# A nanobody against a bacterial DUF2442 domain-containing protein

Target, a DUF2442 domain-containing protein: MLHVIDAKYIGDYKISIEFNDGYRFVADFKSVIKSDHRPIVQQLADIKFFKDFTLQVHTITWPNGVDFAPEFIKSLQ

Starting nanobody (the binder), numbered sequentially along its chain: QVQLQESGGGLVQPGGSLRLSCAASGLTIRDYYMSWYRQAPGKERELVATTSTDGSDTQYADSVKGRFTISRDNAKNTVSLQMNSLKPEDTAVYYCNLLKWEGDDPILYWGQGTQVTVSS

Modelled complex:
């Protein structure tokens, strides 16, 4: 099962993501946020809030409860 | 000049109700996501309620679901928060927020805040 094991914000809505299979890449979330019309996801557009993610339940999670599946994150390459 | 003016805060007993209002000037709210946030002393600012540009998609913090209702009136250029069954835990400064994307740039406006105090 794919897990996110490390995540580091590197600027401009980009997060360096490492998976449990050893793969690492830089995921760009700007388009993801902009295109998601759910208002709770739009909170991530505030960069101070965007940076406040943690690793919960094997993926990145924001304090408002938004998360993305590890498979979805890997698809953003 | 863009201004957001919050009103409707105050002191209320537990179980009471308040209606907050945020009036925008210098812009039309039609294109903006509109949200209410709150910040209690010593805590981080948290999202309370948020609504899409036409009001069709609305989401609430779990702690206020069923008690608070966000609404927007694009013709009056206002957003409101009806707060029912108030609890001491709802005590905070409440902030109005507008957000839209202009190209790849997010544009955010914040109000100055209105105090809500729920106390016996």
């Amino acid at each position: 099962m794919l897990h996110v094991i490390d995540a580091k914000y590197i600027g401009d809505y980009k997060i360096s993501i490492e998976f449990n299979d050893g793969y690492r890449f830089v995921a760009d979330f700007k388009s993801v946020i902009k295109s998601d019309h759910r208002p709770i996801v739009q909170q991530l557009a505030d960069i101070k809030f965007f940076k406040d993610f943690t690793l919960q339940v094997h993926t990145i999670t924001w304090p408002n409860g938004v998360d993305f599946a590890p498979e979805f994150i890997k698809s953003l390459q | 000049q863009v201004q957001l003016q919050e009103s409707g805060g105050g002191l209320v007993q537990p179980g009471g109700s308040l209606r907050l209002s945020c009036a925008a000037s210098g812009l039309t709210i039609r294109d903006y996501y509109m949200s209410w946030y709150r910040q209690a002393p010593g805590k981080e600012r948290e999202l309370v309620a948020t609504t899409s540009t036409d009001g069709s998609d609305t989401q609430y913090a779990d702690s206020v679901k069923g008690r608070f209702t966000i609404s927007r009136d694009n013709a009056k250029n206002t957003v409101s928060l009806q707060m029912n069954s108030l609890k001491p835990e709802d005590t905070a400064v409440y902030y109005c927020n507008l957000l839209k994307w202009e190209g790849d740039d997010p544009i955010l406006y914040w109000g100055q805040g209105t105090q809500v105090t729920v106390s016996s």

All structures and binding outcomes here were computed, and none was measured in the laboratory.

## 1. Tyr32→Phe + Asp57→Glu + Leu108→Phe

In the starting binder, Tyr32 of CDR1 had no lasting hold on the target, Asp57 of CDR2 lay against target Pro39, and Leu108 of CDR3 met target Asp46. The edited design came out ahead in the prediction and became the parent, the base for further edits.

Phe32 remained out of contact and Glu57 stayed on Pro39, while Phe108 reached target Ala45 as well as Asp46. The broader ring plausibly covered more surface, although this design alone could not apportion the credit.

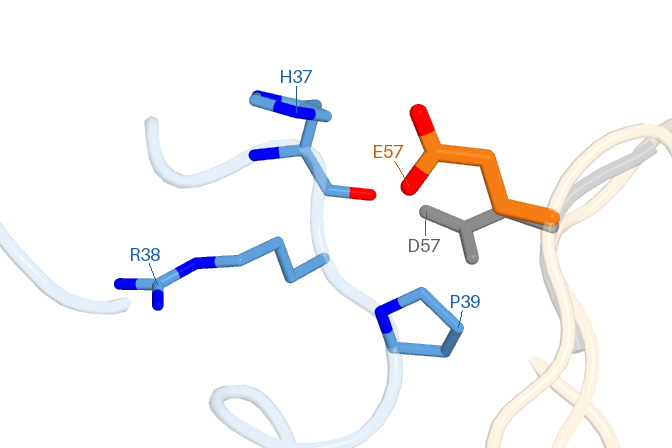
Asp57→Glu beside target His37, Arg38 and Pro39, with the old side chain gray, the new one orange and the target's residues blue. In every panel, a dashed line is a polar contact in that particular model; the text goes by what most predictions agree on, which may be fewer bonds.

## 2. Tyr33→Trp + Glu57→Leu

The binder's Tyr33, in CDR1, rested against target Pro39 and Gln42, and its Glu57 also met Pro39. This pair of edits fell far behind in the prediction, and the parent was kept.

Trp33 retained both partners, and Leu57 added target His37. Elsewhere, binder Arg45 formed a salt bridge with target Asp46, and binder Pro106 reached target Tyr13. The added contacts did not explain the loss, and neither edit could be blamed alone.

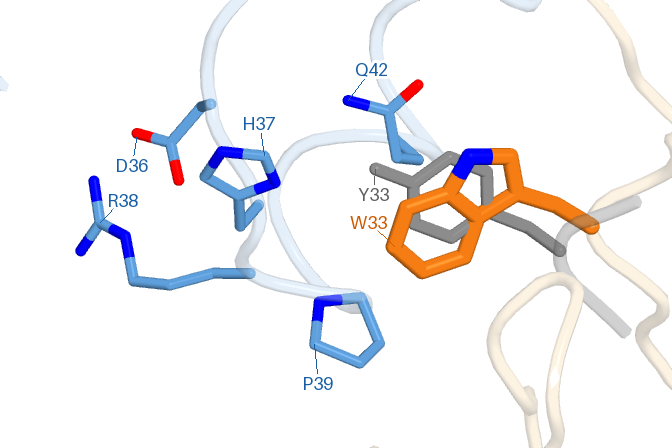
Tyr33→Trp with target Asp36, His37, Arg38, Pro39 and Gln42.

## 3. Trp101→Tyr

Trp101, in the binder's CDR3, nestled among target Lys30, Ile33, Lys34 and Ala45 and hydrogen-bonded to Gln42. With tyrosine there, the prediction put the design far behind the parent.

Tyr101 kept Lys34 and the bond to Gln42 but lost Lys30, Ile33 and Ala45. Binder Leu99 also left Ala45, and new contacts, including a salt bridge from binder Asp105 to target Lys30, did not compensate. The site probably needed the whole indole, whose broad face suits both nonpolar side chains and the hydrocarbon stems of lysines.

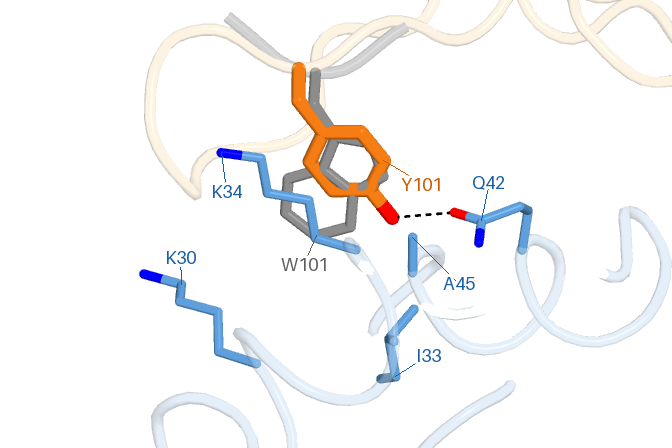
Trp101→Tyr among target Lys30, Ile33, Lys34, Gln42 and Ala45.

## 4. Tyr33→Val

This edit replaced the binder ring spanning target Pro39 and Gln42 with a short, branched side chain. The design came out behind in the prediction and was set aside.

Val33 reached only Pro39, and binder Trp101 lost its hydrogen bond to Gln42, though contacts appeared elsewhere, such as a hydrogen bond from binder Tyr37 to target Gln43. The ring may have helped hold Gln42 in place for the tryptophan.

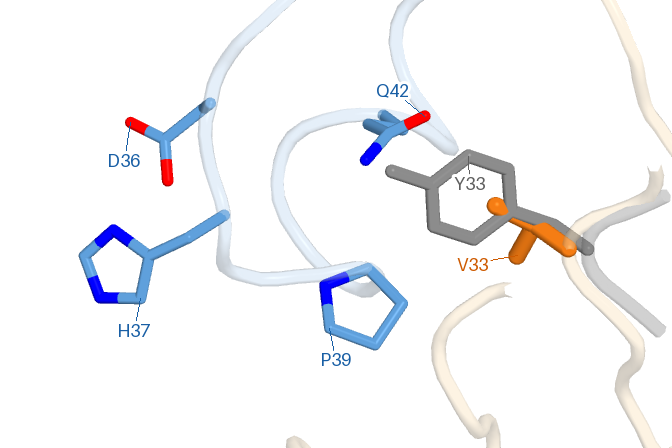
Tyr33→Val near target Asp36, His37, Pro39 and Gln42.

## 5. Leu99→Val

The binder's Leu99, in CDR3, sat against Gln42 and Ala45 on a target helix. Shortening it left the design behind the parent in the prediction, so leucine stayed.

Val99 only grazed those residues. The binder picked up contacts with target Tyr13, Ile40 and Gln43, but these did not make good the loss. Valine is as nonpolar in character as leucine but a carbon shorter, so reach was the likely problem.

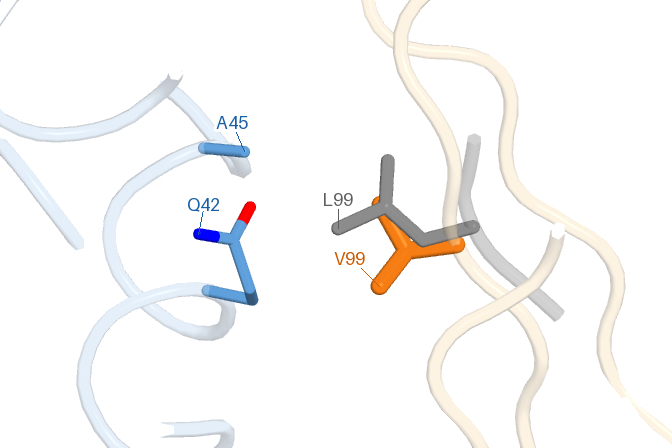
Leu99→Val opposite target Gln42 and Ala45.

## 6. Ser52→Ile + Leu99→Val + Phe108→Tyr

In the parent, Ser52 of CDR2 just brushed target Pro39, Leu99 met target Gln42 and Ala45, and Phe108 covered target Ala45 and Asp46. The combination finished far behind in the prediction and was dropped.

No reliable binding arrangement emerged, so new contacts could not be read. Val99 had already been unfavorable alone, and the added bulk at 52 or the hydroxyl at 108 may have compounded its effect.

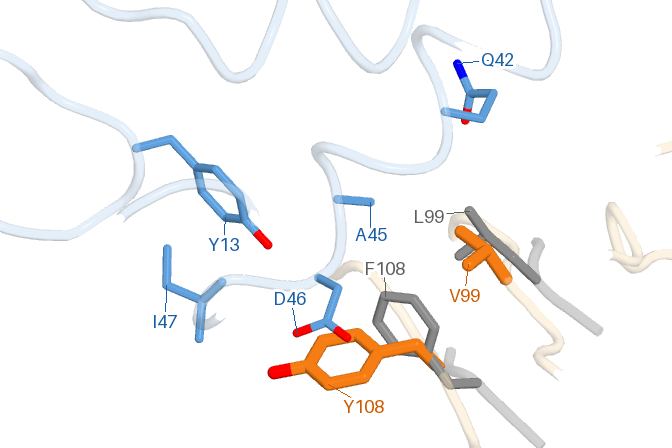
Phe108→Tyr and Leu99→Val with target Tyr13, Gln42, Ala45, Asp46 and Ile47.

## 7. Tyr33→Phe

Here the binder's Tyr33, lying against target Pro39 and Gln42, lost only its hydroxyl. The design came out about level in the prediction, and the parent retained its tyrosine.

Phe33 met the same residues. Taken with the valine result, this suggested that the ring did the useful work. Aromatic faces commonly pair well with proline, and the hydroxyl appeared dispensable.

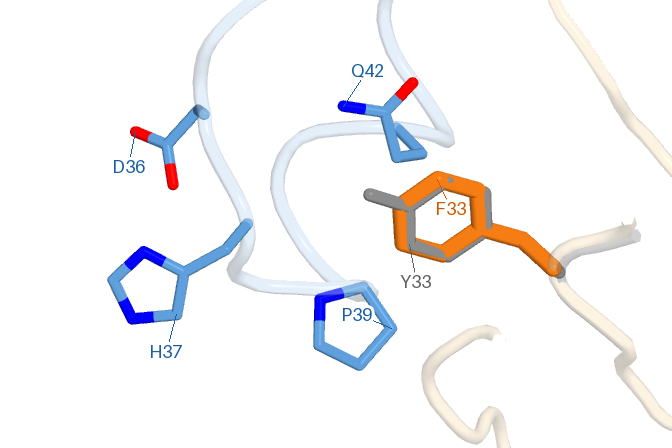
Tyr33→Phe alongside target Asp36, His37, Pro39 and Gln42.

## 8. Met34→Ala + Thr58→Ser

The binder's Met34, in CDR1, made no persistent contact with the target, and Thr58, in CDR2, only skimmed target Pro39. The prediction placed this design ahead, and it became the new parent.

Neither Ala34 nor Ser58 engaged the target, but binder Thr50 now reached target Ile40. The smaller side chains may have let the neighboring loops settle differently. The contacts offered little further explanation, and the two edits were not separated.

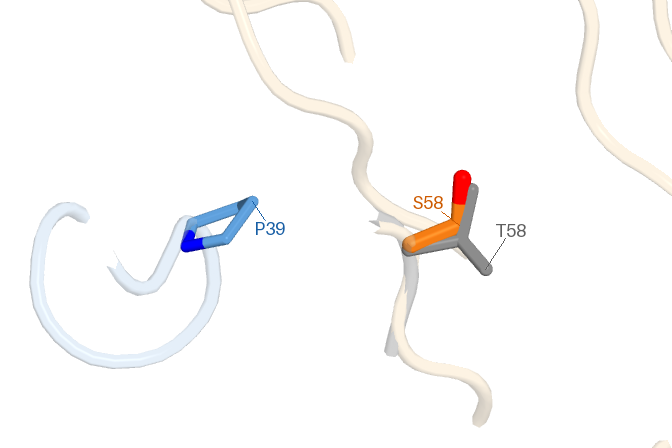
Thr58→Ser near target Pro39.

## 9. Gln59→His

Gln59, in the binder's CDR2, touched target Pro39 and Ile40 and hydrogen-bonded to the Ile40 backbone. Histidine brought the design out ahead in the prediction, and the edit was carried forward.

His59 lay against Ile40 alone, without the hydrogen bond, so the contacts did not account for the gain. Perhaps a flat, less flexible ring suited the isoleucine better. An exposed hydrogen bond can be worth little, since water offers both partners an alternative.

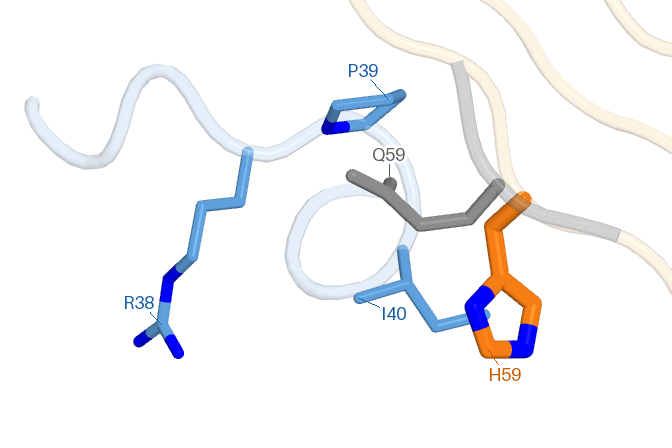
Gln59→His beside target Arg38, Pro39 and Ile40.

## 10. Trp101→Ile

Isoleucine replaced the binder indole that contacted target Lys30, Ile33, Lys34 and Ala45 and bonded to Gln42. In the prediction this design trailed far behind the parent, which was kept.

The binder could no longer be placed on the target with confidence. Isoleucine offers neither a broad face nor a side-chain hydrogen bond donor, so hydrophobicity alone was apparently insufficient.

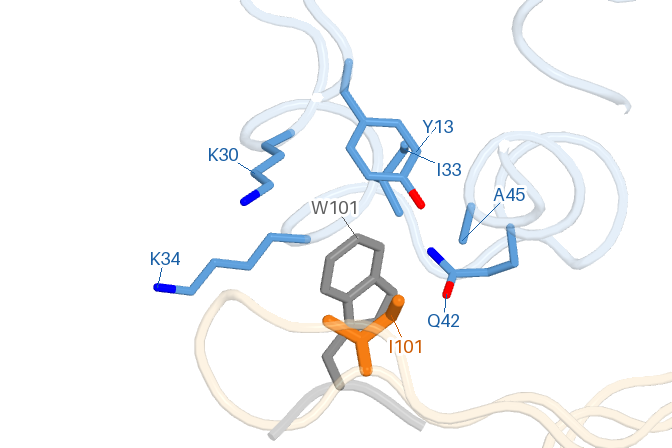
Trp101→Ile among target Tyr13, Lys30, Ile33, Lys34, Gln42 and Ala45.

## 11. Tyr33→His + Thr50→Trp + Glu57→Val

The binder's Tyr33, Thr50 and Glu57 all converged on target Pro39, with Tyr33 also meeting Gln42. Changing them together put the design far behind in the prediction, and none of the edits was adopted.

The modelled complex was too uncertain to interpret. A tryptophan in place of the small CDR2 threonine could have crowded the proline, but the more polar ring at 33 or the shorter side chain at 57 could also have contributed.

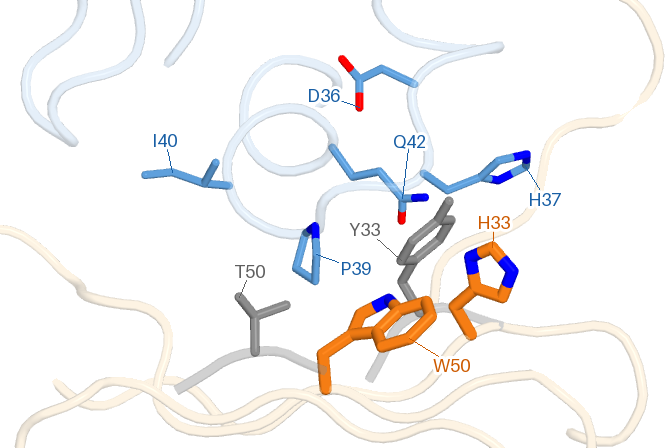
Tyr33→His and Thr50→Trp with target Asp36, His37, Pro39, Ile40 and Gln42.

## 12. Trp101→Asp

This edit put a carboxylate where the binder's Trp101 had met target Lys30, Ile33, Lys34, Gln42 and Ala45. The design came out far behind in the prediction and was discarded.

It yielded no trustworthy docked structure. Although the lysines might seem to invite an acid, aspartate would leave Ile33 and Ala45 uncovered and bring charge into a partly nonpolar site. As with tyrosine and isoleucine, loss of the large indole surface was the likely cause.

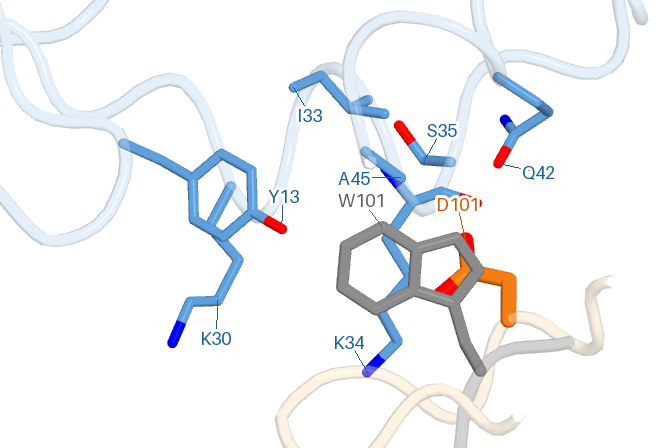
Trp101→Asp, laid onto the parent's pose, with target Tyr13, Lys30, Ile33, Lys34, Ser35, Gln42 and Ala45.

## 13. Ser52→Ile

The binder's Ser52, which made only glancing contact with target Pro39, was now enlarged by itself. The prediction left the design far behind, and the parent kept serine.

Ile52 did settle against Pro39, as did binder His59, and binder Pro106 reached target Tyr13. However, binder Tyr33 lost Pro39 and binder Leu99 lost target Gln42. The branched side chain seemed to win its contact by displacing more valuable ones.

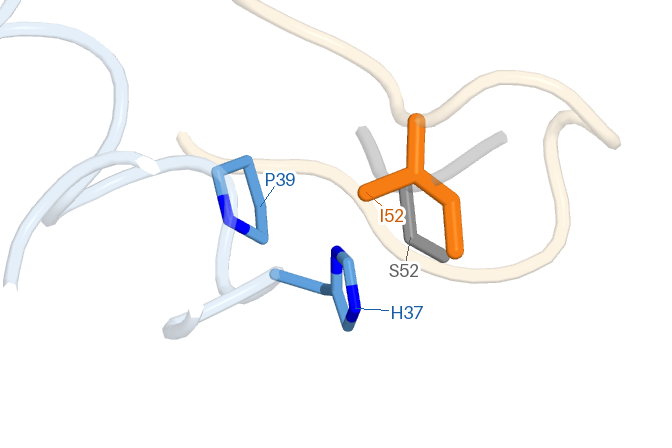
Ser52→Ile next to target His37 and Pro39.

## 14. Tyr33→Lys + Gly103→Pro + Phe108→Tyr

In the parent, Tyr33 met target Pro39 and Gln42, the backbone of CDR3 Gly103 hydrogen-bonded to target Lys34, and Phe108 covered target Ala45 and Asp46. The design ended far behind in the prediction and was not retained.

Its position on the target was unresolved. Lysine removed the ring at 33, while proline restricts the backbone and could have distorted the loop at Lys34. These effects could not be separated from that of Tyr108.

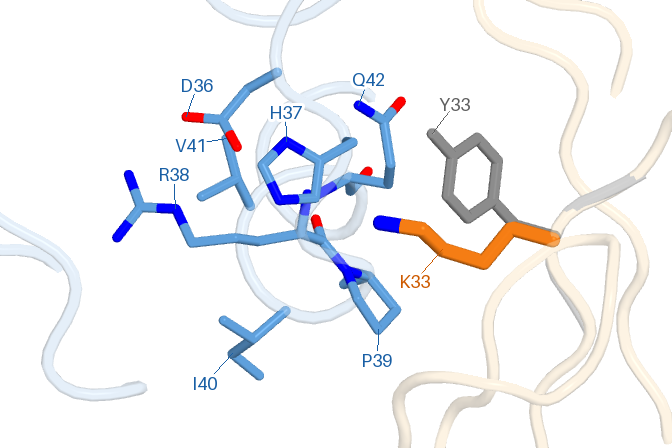
Tyr33→Lys, laid onto the parent's pose, with target Asp36, His37, Arg38, Pro39, Ile40, Val41 and Gln42.

## 15. Tyr33→Gln + Glu57→Arg + Trp101→Asp

The binder's Tyr33 and Glu57 flanked target Pro39, and its Trp101 spanned the site around target Ile33 and Lys34, sharing Gln42 with Tyr33. Far behind in the prediction, this design left the parent unchanged.

No dependable complex was obtained. Asp101 had produced a similar result alone, so little could be learned about glutamine at 33 or the charge reversal at 57, beyond their failure to rescue it.

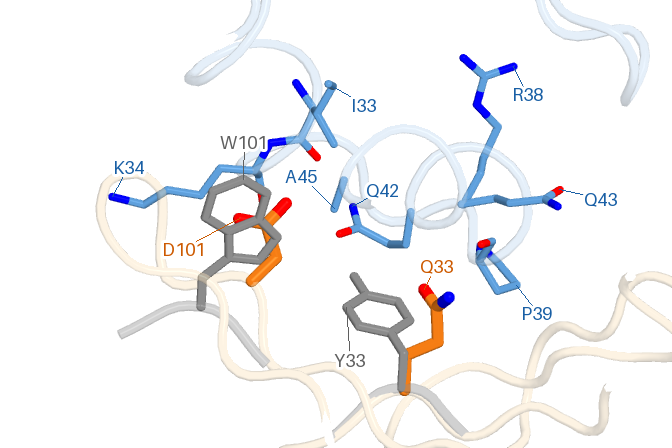
Trp101→Asp and Tyr33→Gln, laid onto the parent's pose, with target Ile33, Lys34, Arg38, Pro39, Gln42, Gln43 and Ala45.

## 16. Asp104→Leu + Phe108→Gln

In the binder's CDR3, Asp104 touched target Lys30 and formed a salt bridge with Lys34, while Phe108 lay over target Ala45 and Asp46. These edits came out behind in the prediction and were set aside.

Leu104 stayed against Lys30 and gained a backbone hydrogen bond to it, but the salt bridge was gone. Gln108 scarcely reached Asp46, and binder Trp101 lost Lys30, though binder Pro106 gained target Tyr13. Losing the charge pair, the ring or both probably outweighed the gains.

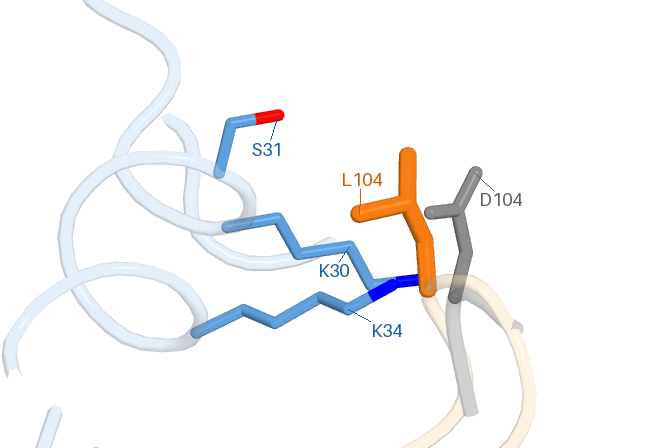
Asp104→Leu beside target Lys30, Ser31 and Lys34.

## 17. Tyr33→Lys + Ser52→Leu

Both binder positions faced target Pro39, Ser52 lightly and Tyr33 with a ring that also met Gln42. The prediction ranked the design far behind the parent, and it was dropped.

The binder found no well-defined placement. The result fitted the earlier indications that position 33 favored a ring and position 52 a small side chain, without isolating either edit.

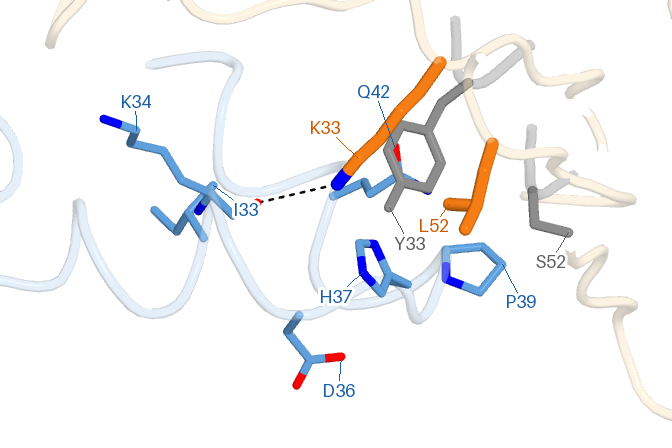
Tyr33→Lys and Ser52→Leu with target Ile33, Lys34, Asp36, His37, Pro39 and Gln42.

## 18. Glu57→Asp + His59→Gln + Phe108→Leu

These edits restored starting residues where the parent's Glu57 met target Pro39, its His59 met Ile40, and its Phe108 met Ala45 and Asp46. The design came out behind in the prediction, so the parent stood.

Asp57 kept Pro39 and Gln59 regained its bond to the Ile40 backbone, but Leu108 lost Ala45. The binder framework gained contacts with target Ile40 and Gln43, while its Glu44 approached the like-charged target Asp52. The loss agreed with the gains in designs 1 and 9, though no single reversal could be held responsible.

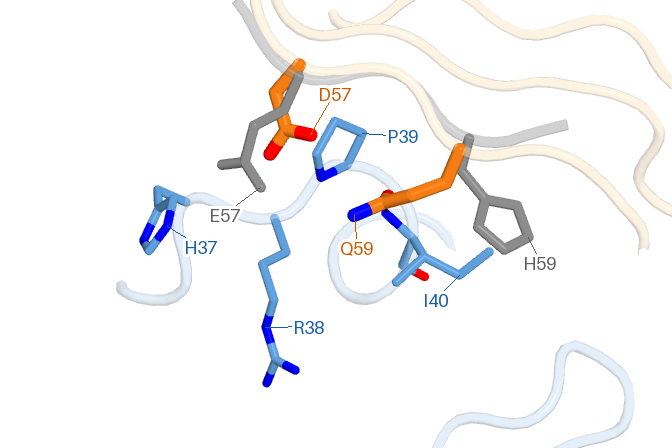
Glu57→Asp and His59→Gln with target His37, Arg38, Pro39 and Ile40.

## 19. Phe108→Leu

The binder's Phe108, lying across target Ala45 and Asp46, was returned to leucine on its own. This put the design behind in the prediction, and phenylalanine stayed.

Leu108 held only Asp46. Binder Tyr33 gained contact with target His37 and a hydrogen bond to its backbone, but binder Glu44 again neared target Asp52. This isolated a benefit of phenylalanine, probably from covering Ala45 and perhaps from favoring an orientation that kept the acids apart.

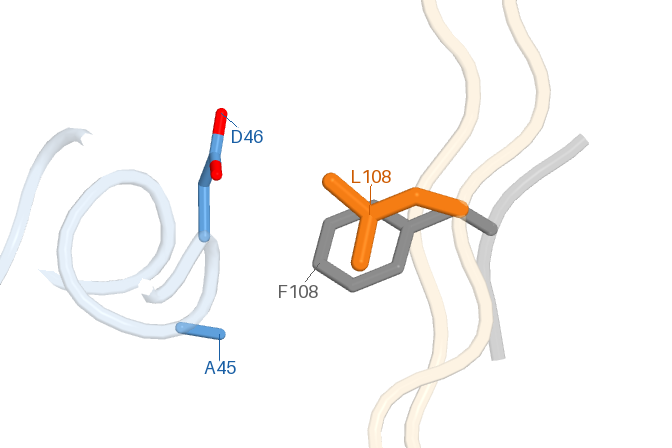
Phe108→Leu opposite target Ala45 and Asp46.

## The best design and what the target favors

Design 9 was the best overall, finishing far ahead of the starting nanobody in the prediction, with a confidently modelled interface. It carried Tyr32→Phe + Met34→Ala + Asp57→Glu + Thr58→Ser + Gln59→His + Leu108→Phe.

Its sequence: QVQLQESGGGLVQPGGSLRLSCAASGLTIRDFYASWYRQAPGKERELVATTSTDGSESHYADSVKGRFTISRDNAKNTVSLQMNSLKPEDTAVYYCNLLKWEGDDPIFYWGQGTQVTVSS

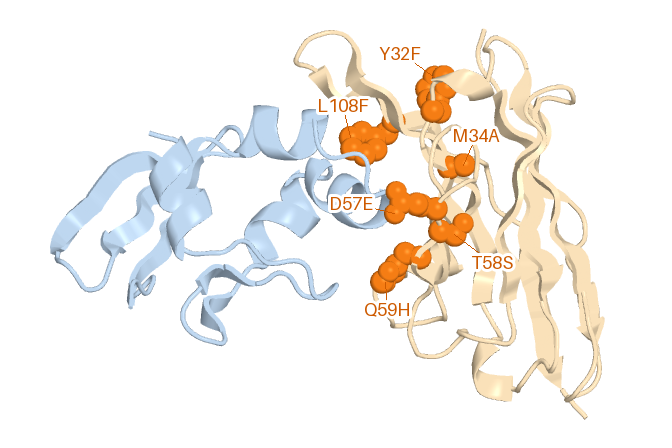
The whole final complex, with the target pale blue, the binder pale orange and side chains that differ from the start as orange spheres.

The predictions favored a binder anchored by Trp101, covering target Lys30, Ile33, Lys34 and Ala45 and bonding to Gln42. Beside it, they favored the reach of Leu99 toward Gln42 and Ala45, and the ring of Phe108 over Ala45 and Asp46. Binder Gly103 and Asp104 supplied a backbone hydrogen bond and a salt bridge to target Lys34, although neither was tested alone. Framework Leu47 met target Gln43.

Around target Pro39, the predictions favored tyrosine or phenylalanine at binder position 33 and a small residue at 52, with Thr50 and Glu57 completing the contact. Histidine at 59 was preferred to glutamine against target Ile40. The edits at binder positions 32, 34, 57 and 58 were favorable only as parts of combinations.

The changes to avoid, by these predictions, were replacing Trp101, shortening the side chains at 33, 99 or 108, and adding bulk at 52. New hydrogen bonds or salt bridges elsewhere did not make up for disturbing this close fit.